# Mutating a minibinder against a Nevskiaceae RNA polymerase sigma factor

Target, the sigma factor or one domain of it: MVSLIPFPGRAAAAGRFERLLRPQLSGMYRLAYHLTGSRDDAEDLVQEVCTRLYPRLEELEKIEVLGPWLARVVYNQFVDQRRRRDNSPVECVGELPEQASELPGPEELTDSQLQQEHILQALFRLSDEHRALIAWHDIEGYTLEELAGREGLAIGTLKSRLHRARAHLRKLLGEPFSPAIRVRETGD

Starting binder: MSEEARKFVRKFFKRFEKELKKEKPSKEEFKKRLKAAQKEFKEQYRKKKKEDDDDDDDDDESEEDLEELAELLVALAELFFDLFLQ

Backbone model:
Amino acid sequence: MVSLIPFPGRAAAAGRFERLLRPQLSGMYRLAYHLTGSRDDAEDLVQEVCTRLYPRLEELEKIEVLGPWLARVVYNQFVDQRRRRDNSPVECVGELPEQASELPGPEELTDSQLQQEHILQALFRLSDEHRALIAWHDIEGYTLEELAGREGLAIGTLKSRLHRARAHLRKLLGEPFSPAIRVRETGD
Amino acid sequence: MSEEARKFVRKFFKRFEKELKKEKPSKEEFKKRLKAAQKEFKEQYRKKKKEDDDDDDDDDESEEDLEELAELLVALAELFFDLFLQ
Repeated sequence: MVSLIPFPGRAAAAGRFERLLRPQLSGMYRLAYHLTGSRDDAEDLVQEVCTRLYPRLEELEKIEVLGPWLARVVYNQFVDQRRRRDNSPVECVGELPEQASELPGPEELTDSQLQQEHILQALFRLSDEHRALIAWHDIEGYTLEELAGREGLAIGTLKSRLHRARAHLRKLLGEPFSPAIRVRETGD
Repeated sequence: MSEEARKFVRKFFKRFEKELKKEKPSKEEFKKRLKAAQKEFKEQYRKKKKEDDDDDDDDDESEEDLEELAELLVALAELFFDLFLQ
């Protein structure tokens, strides 16, 4: 019995890809935003990842826990892109992310919103490596085991780096809040 | 899928996305525009391949690539529609 195997056509791949990735997009965007500091750059990062993953749809359909796996792809794409941009031998001048300095008009901010702004400013004063680890673990809640995967990074190395990243962030948060992002109370 | 083909899809998608963010179409209007965009994408891709090649010996690969690239465009548009327009 050699029968024609009824397949959904290749046209169904777009629908399967969208259905598979859609539940994960908000998590990918949150990580990308904390990595890049810019909504536009986060959009570009996530779109580039999805573009590269589309030909791998059948592989993606076999992954048991897709969310952390996709987050690791976003993380690695960011690191690779930054390595290529920063592969200049010239001494790099420390640069602050511009996103953290944009404030709305003279609207009142809650204490929670002011603390959020302070944390974001400090986060973007970290190195890309330190920020990425904090974003991965402390902000998005992924484990270091999930980041290590099967590719041979020692969990101890990741723990050590995360400890240093947290220490640096704590030091930055202990500095006075920058006047550039300070929103004064409208009441005097 | 080649690096050049992927970049072509991404460039086309970014233009399409920019229009969607400006006009903020309904879901029904988005589907109509996506069909039109897919048709336009295929036309532009065929024109690019025609300009790059005076020899007609290798058309089979370009038609298979065209359908895959058109499917990628659709996948990206459907995937990102709700996130950019809400």

The site is mostly helical. Binder helix 1 lies along the target's polar E43, D44, Q47, E48, T51 and R52. Binder helix 3 covers a more hydrophobic surface, including target A14, L21, L25, V46, C50 and Y54.

All structures and outcomes here are computed, not measured. Each trial mutates the baseline, the best binder so far, and is compared with it.

## Trial 1: L76->V and L79->F

Problem: Binder L76 grazes target C50 and T51, while L79 rests against target E18, L21, R22, L25 and C50. What do L76->V and L79->F do together?

Solution: Predicted affinity decreases, and the baseline stays. No reliable pose emerges. Phenylalanine may crowd its pocket, or valine may suit the helix less well.

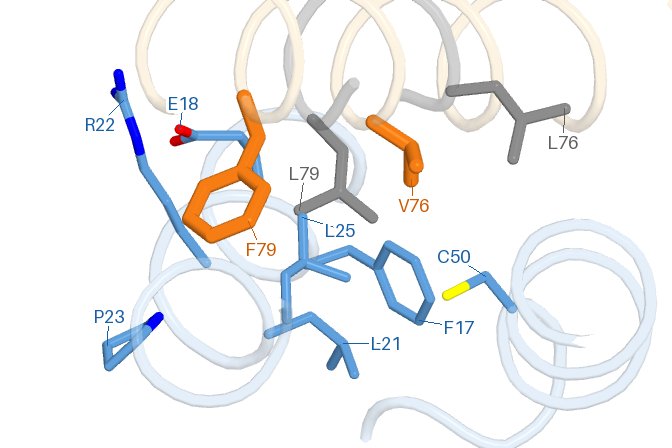
L76->V and L79->F near target E18, L21, R22, L25 and C50, with old side chains gray, new ones orange and target residues blue. Throughout, dashed lines are the polar contacts of just the one model drawn; the text counts only contacts that most of the models share.

## Trial 2: F13->I

Problem: Binder F13 lies against target Q47. How does F13->I fare?

Solution: It underperforms in silico and is dropped. Its placement is uncertain, but a flat ring plausibly covers glutamine better than a branched side chain.

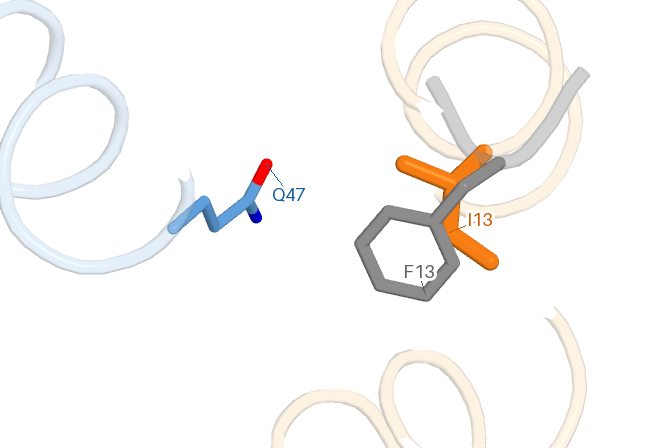
F13->I beside target Q47.

## Trial 3: F84->N

Problem: Binder F84 only brushes target Q47. What follows from F84->N?

Solution: The modelled interaction gets much weaker, so F84 stays. The variant has no dependable pose. Losing so faint a contact hardly explains this; the ring may support the binder's own fold.

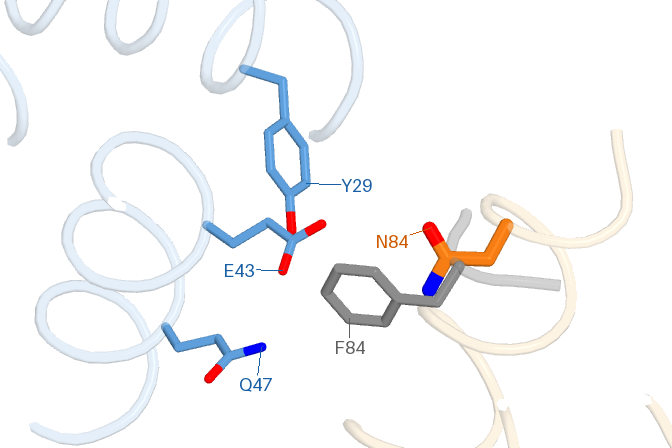
F84->N near target Y29, E43 and Q47.

## Trial 4: K14->Y and L72->V

Problem: Binder K14 forms a salt bridge with target D44, and L72 contacts target T51 and Y54. What happens with K14->Y and L72->V?

Solution: The variant is less likely to bind, by the model, and is discarded. Its pose is unresolved. Either the lost charge or valine's shorter reach could be responsible.

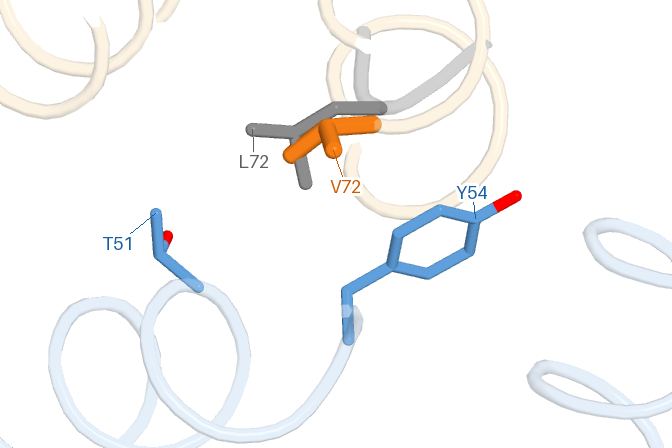
L72->V beside target T51 and Y54.

## Trial 5: K14->R and E71->M

Problem: Binder K14 pairs with target D44, while E71 skims target R10, A11, A14 and Y54. What do K14->R and E71->M bring?

Solution: Predicted affinity increases, and both enter the baseline. R14 keeps the salt bridge, and M71 settles against target R10, A11 and A14. New salt bridges join binder R10 to target D44 and binder E68 to target R10. Methionine probably suits the alanines better than a carboxylate does, though neither mutation is tested alone.

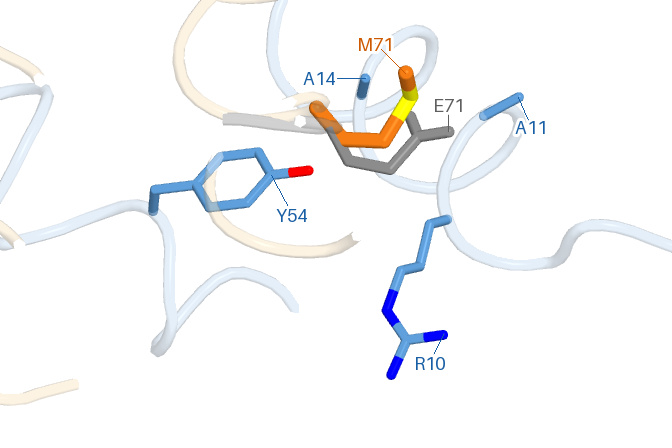
E71->M among target R10, A11, A14 and Y54.

## Trial 6: E68->D

Problem: Binder E68 pairs with target R10 and leans on target Y54. Does E68->D matter?

Solution: Predicted affinity is about the same, and E68 stays. The shorter aspartate keeps the salt bridge but leaves Y54, suggesting that this packing adds little.

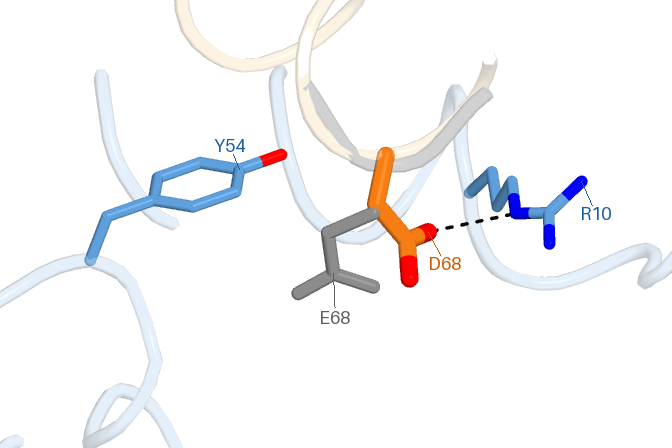
E68->D near target R10 and Y54.

## Trial 7: E64->G and F84->W

Problem: Binder E64 meets target R10 through packing, a salt bridge and a backbone hydrogen bond; F84 grazes target Q47. How do E64->G and F84->W fare?

Solution: This binder is predicted to bind far more weakly and is set aside. W84 packs against and hydrogen-bonds to target E43, but G64 scarcely reaches target R10. Glycine may loosen the helix, or tryptophan may fit poorly where phenylalanine sat.

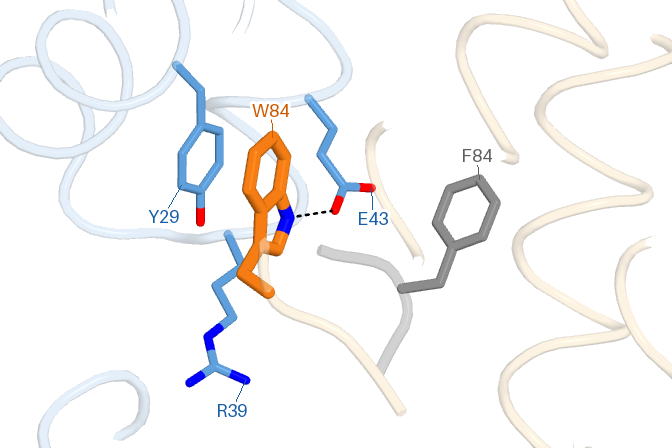
F84->W near target Y29, R39 and E43.

## Trial 8: E78->Q

Problem: Binder E78 makes a backbone hydrogen bond with target R22. What does E78->Q change?

Solution: The modelled interaction holds roughly steady, as does the baseline. Q78 keeps the bond and packs against target E18, while binder M71 loses target A14 and binder E3 nears the like-charged target E48. Charge at position 78 seems unimportant.

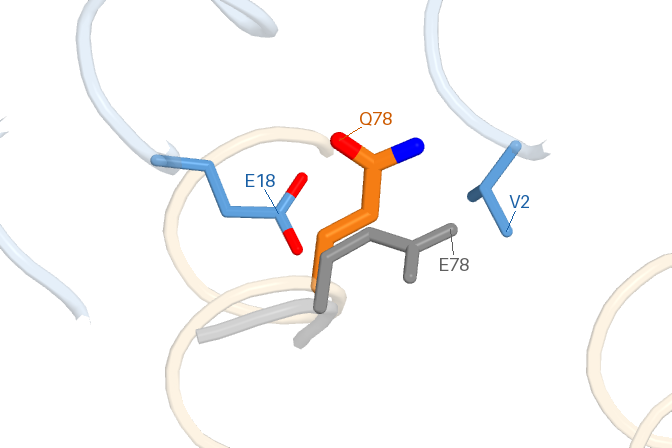
E78->Q near target V2 and E18.

## Trial 9: F81->Y

Problem: Binder F81 has no lasting contact with the target. What comes of adding a hydroxyl with F81->Y?

Solution: The variant outperforms in silico and becomes the baseline. Y81 has no lasting contact either, and binder E68 loses its salt bridge to target R10. The contacts do not explain the gain.

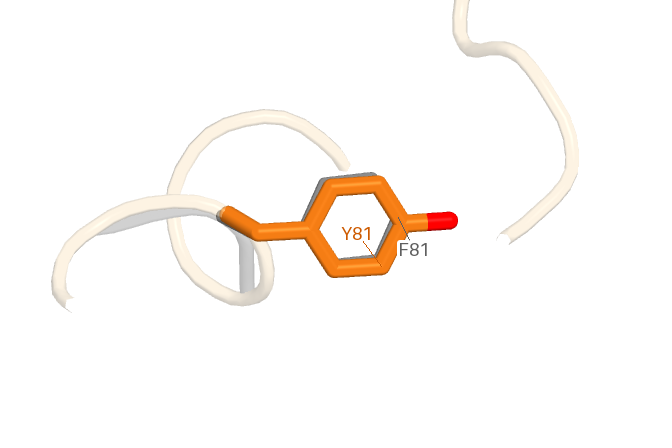
F81->Y, with no target residue close enough to draw.

## Trial 10: M71->Q

Problem: Binder M71 lies across target R10, A11 and A14. Can M71->Q do the same job?

Solution: The modelled interaction gets weaker, so methionine remains. Q71 retains only A11. Glutamine is similar in length but polar, which suggests that this patch prefers a hydrophobic partner.

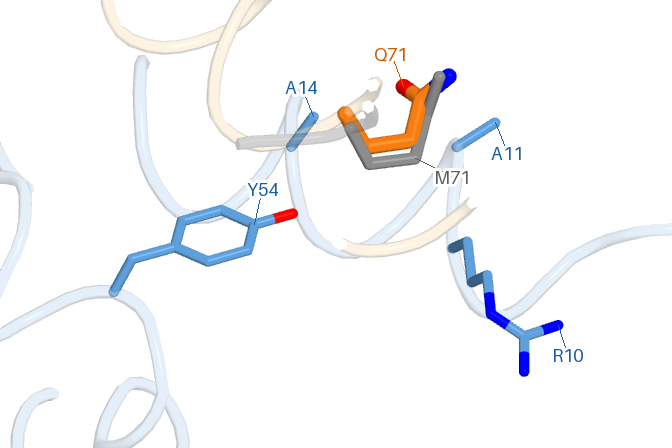
M71->Q among target R10, A11, A14 and Y54.

## Trial 11: L79->D

Problem: Binder L79 sits among target E18, L21, R22 and L25. With an arginine nearby, what does L79->D do?

Solution: Predicted affinity decreases sharply, and leucine stays. No trustworthy pose is found. Aspartate probably sacrifices hydrophobic packing and buries a charge near E18.

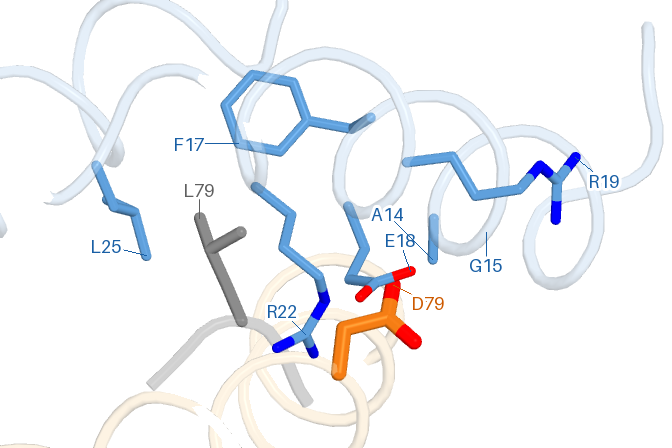
L79->D near target F17, E18, R22 and L25.

## Trial 12: R10->L

Problem: Binder R10 forms salt bridges with target D44 and E48, hydrogen-bonds to Q47 and the D44 backbone, and packs against Q47 and T51. What is the effect of R10->L?

Solution: The mutant is predicted to bind more tightly and is carried forward. L10 nestles against target Q47, E48 and T51. Binder R14 now packs against target D44 and bonds to its backbone, while binder R6 hydrogen-bonds to target T51. Leucine apparently supplies the packing while neighbouring arginines take over the polar work.

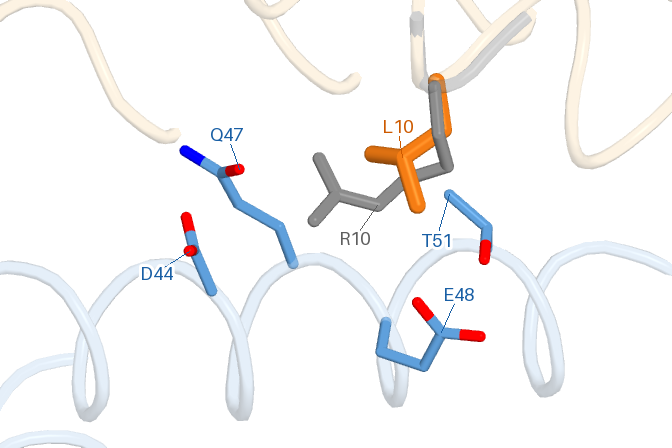
R10->L beside target D44, Q47, E48 and T51.

## Trial 13: F80->L

Problem: Binder F80 spans target L25, E43, V46, Q47 and C50. How does F80->L compare?

Solution: It underperforms in silico and is not kept. L80 reaches only L25; binder M1 also loses target P55, and binder E68 lacks its intermittent salt bridge to target R10. Leucine seems too small for this pocket.

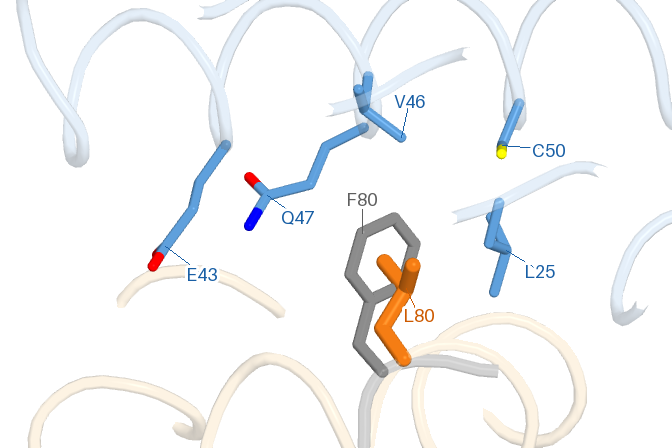
F80->L among target L25, E43, V46, Q47 and C50.

## Trial 14: L10->I and E17->S

Problem: Binder L10 contacts target Q47, E48 and T51. Binder E17 hydrogen-bonds to Q47 but lies near the like-charged target E43. What do L10->I and E17->S yield?

Solution: Binding is less likely, by the model, and the baseline stands. I10 keeps only E48 and T51, and S17 has no stable contact. Binder A75 gains target A14, while the E68 salt bridge lapses. Both mutations let go of Q47, which may outweigh any relief from repulsion.

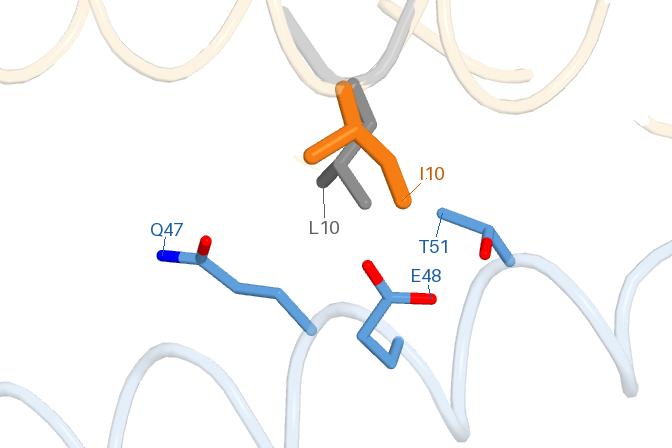
L10->I beside target Q47, E48 and T51.

## Trial 15: L72->R and L79->F

Problem: Binder L72 rests on target T51 and Y54, and L79 on target F17, E18, L21, R22 and L25. What happens with L72->R and L79->F?

Solution: Predicted affinity decreases greatly, so both leucines remain. The model cannot place this binder with confidence. A charge at 72 or a ring at 79 could disrupt packing. L79->F also features in trial 1, but is never isolated.

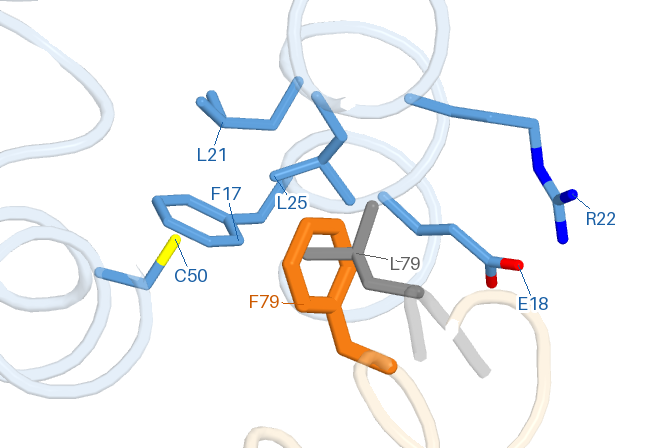
L79->F among target F17, E18, L21, R22, L25 and C50.

## Trial 16: M1->Y and F80->I

Problem: Binder M1 touches target P55, and F80 fills the space between target L25, E43, V46, Q47 and C50. How do M1->Y and F80->I fare?

Solution: The modelled interaction gets far weaker, and neither is kept. There is no reliable pose. Trial 13 makes the missing ring at 80 a suspect, though Y1 may contribute.

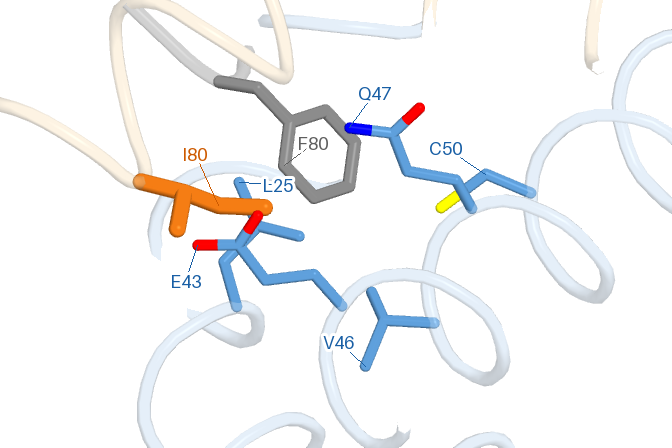
F80->I among target L25, E43, V46, Q47 and C50.

## Trial 17: E67->D

Problem: Binder E67 lies against target F7 and R10. What does E67->D do?

Solution: Predicted affinity barely moves, and E67 stays. D67 touches only R10, and binder E64 and E68 lose their salt bridges to it. These pairings seem to add little.

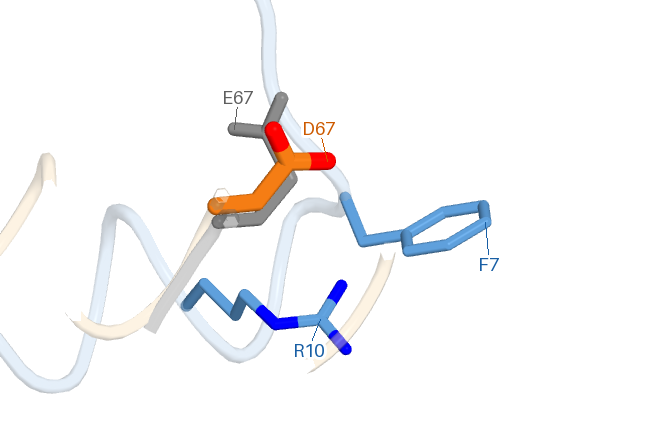
E67->D near target F7 and R10.

## What this target wants from a binder

The best design is the baseline from trial 12, carrying R10->L, K14->R, E71->M and F81->Y: MSEEARKFVLKFFRRFEKELKKEKPSKEEFKKRLKAAQKEFKEQYRKKKKEDDDDDDDDDESEEDLEELAMLLVALAELFYDLFLQ

It is predicted to bind far more tightly than the starting binder, with a confidently modelled interface.

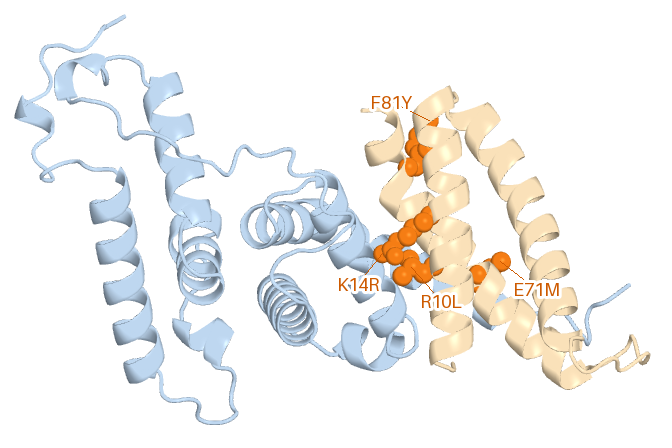
The whole final complex, with the target pale blue, the binder pale orange and side chains that differ from the start as orange spheres.

On binder helix 3, the predictions favor hydrophobic packing: leucine at 79 against target L21 and L25, phenylalanine at 80 against target L25, V46 and C50, and methionine at 71 over target A11 and A14. Leucine at 72, against target T51 and Y54, looks worth keeping, though it is only mutated alongside other positions. F84 and Y81 are favored for reasons their contacts do not show.

On helix 1, they favor surrounding target Q47 with L10, F13 and a hydrogen-bonding residue such as E17, with arginine at 14 facing target D44. The evidence for 14 and 17 comes from paired mutations.

The predictions tolerate aspartate at binder 67 or 68 and glutamine at 78. They disfavor polar replacements at 71, 79 and 84, and smaller aliphatic side chains in place of the rings at 13 and 80.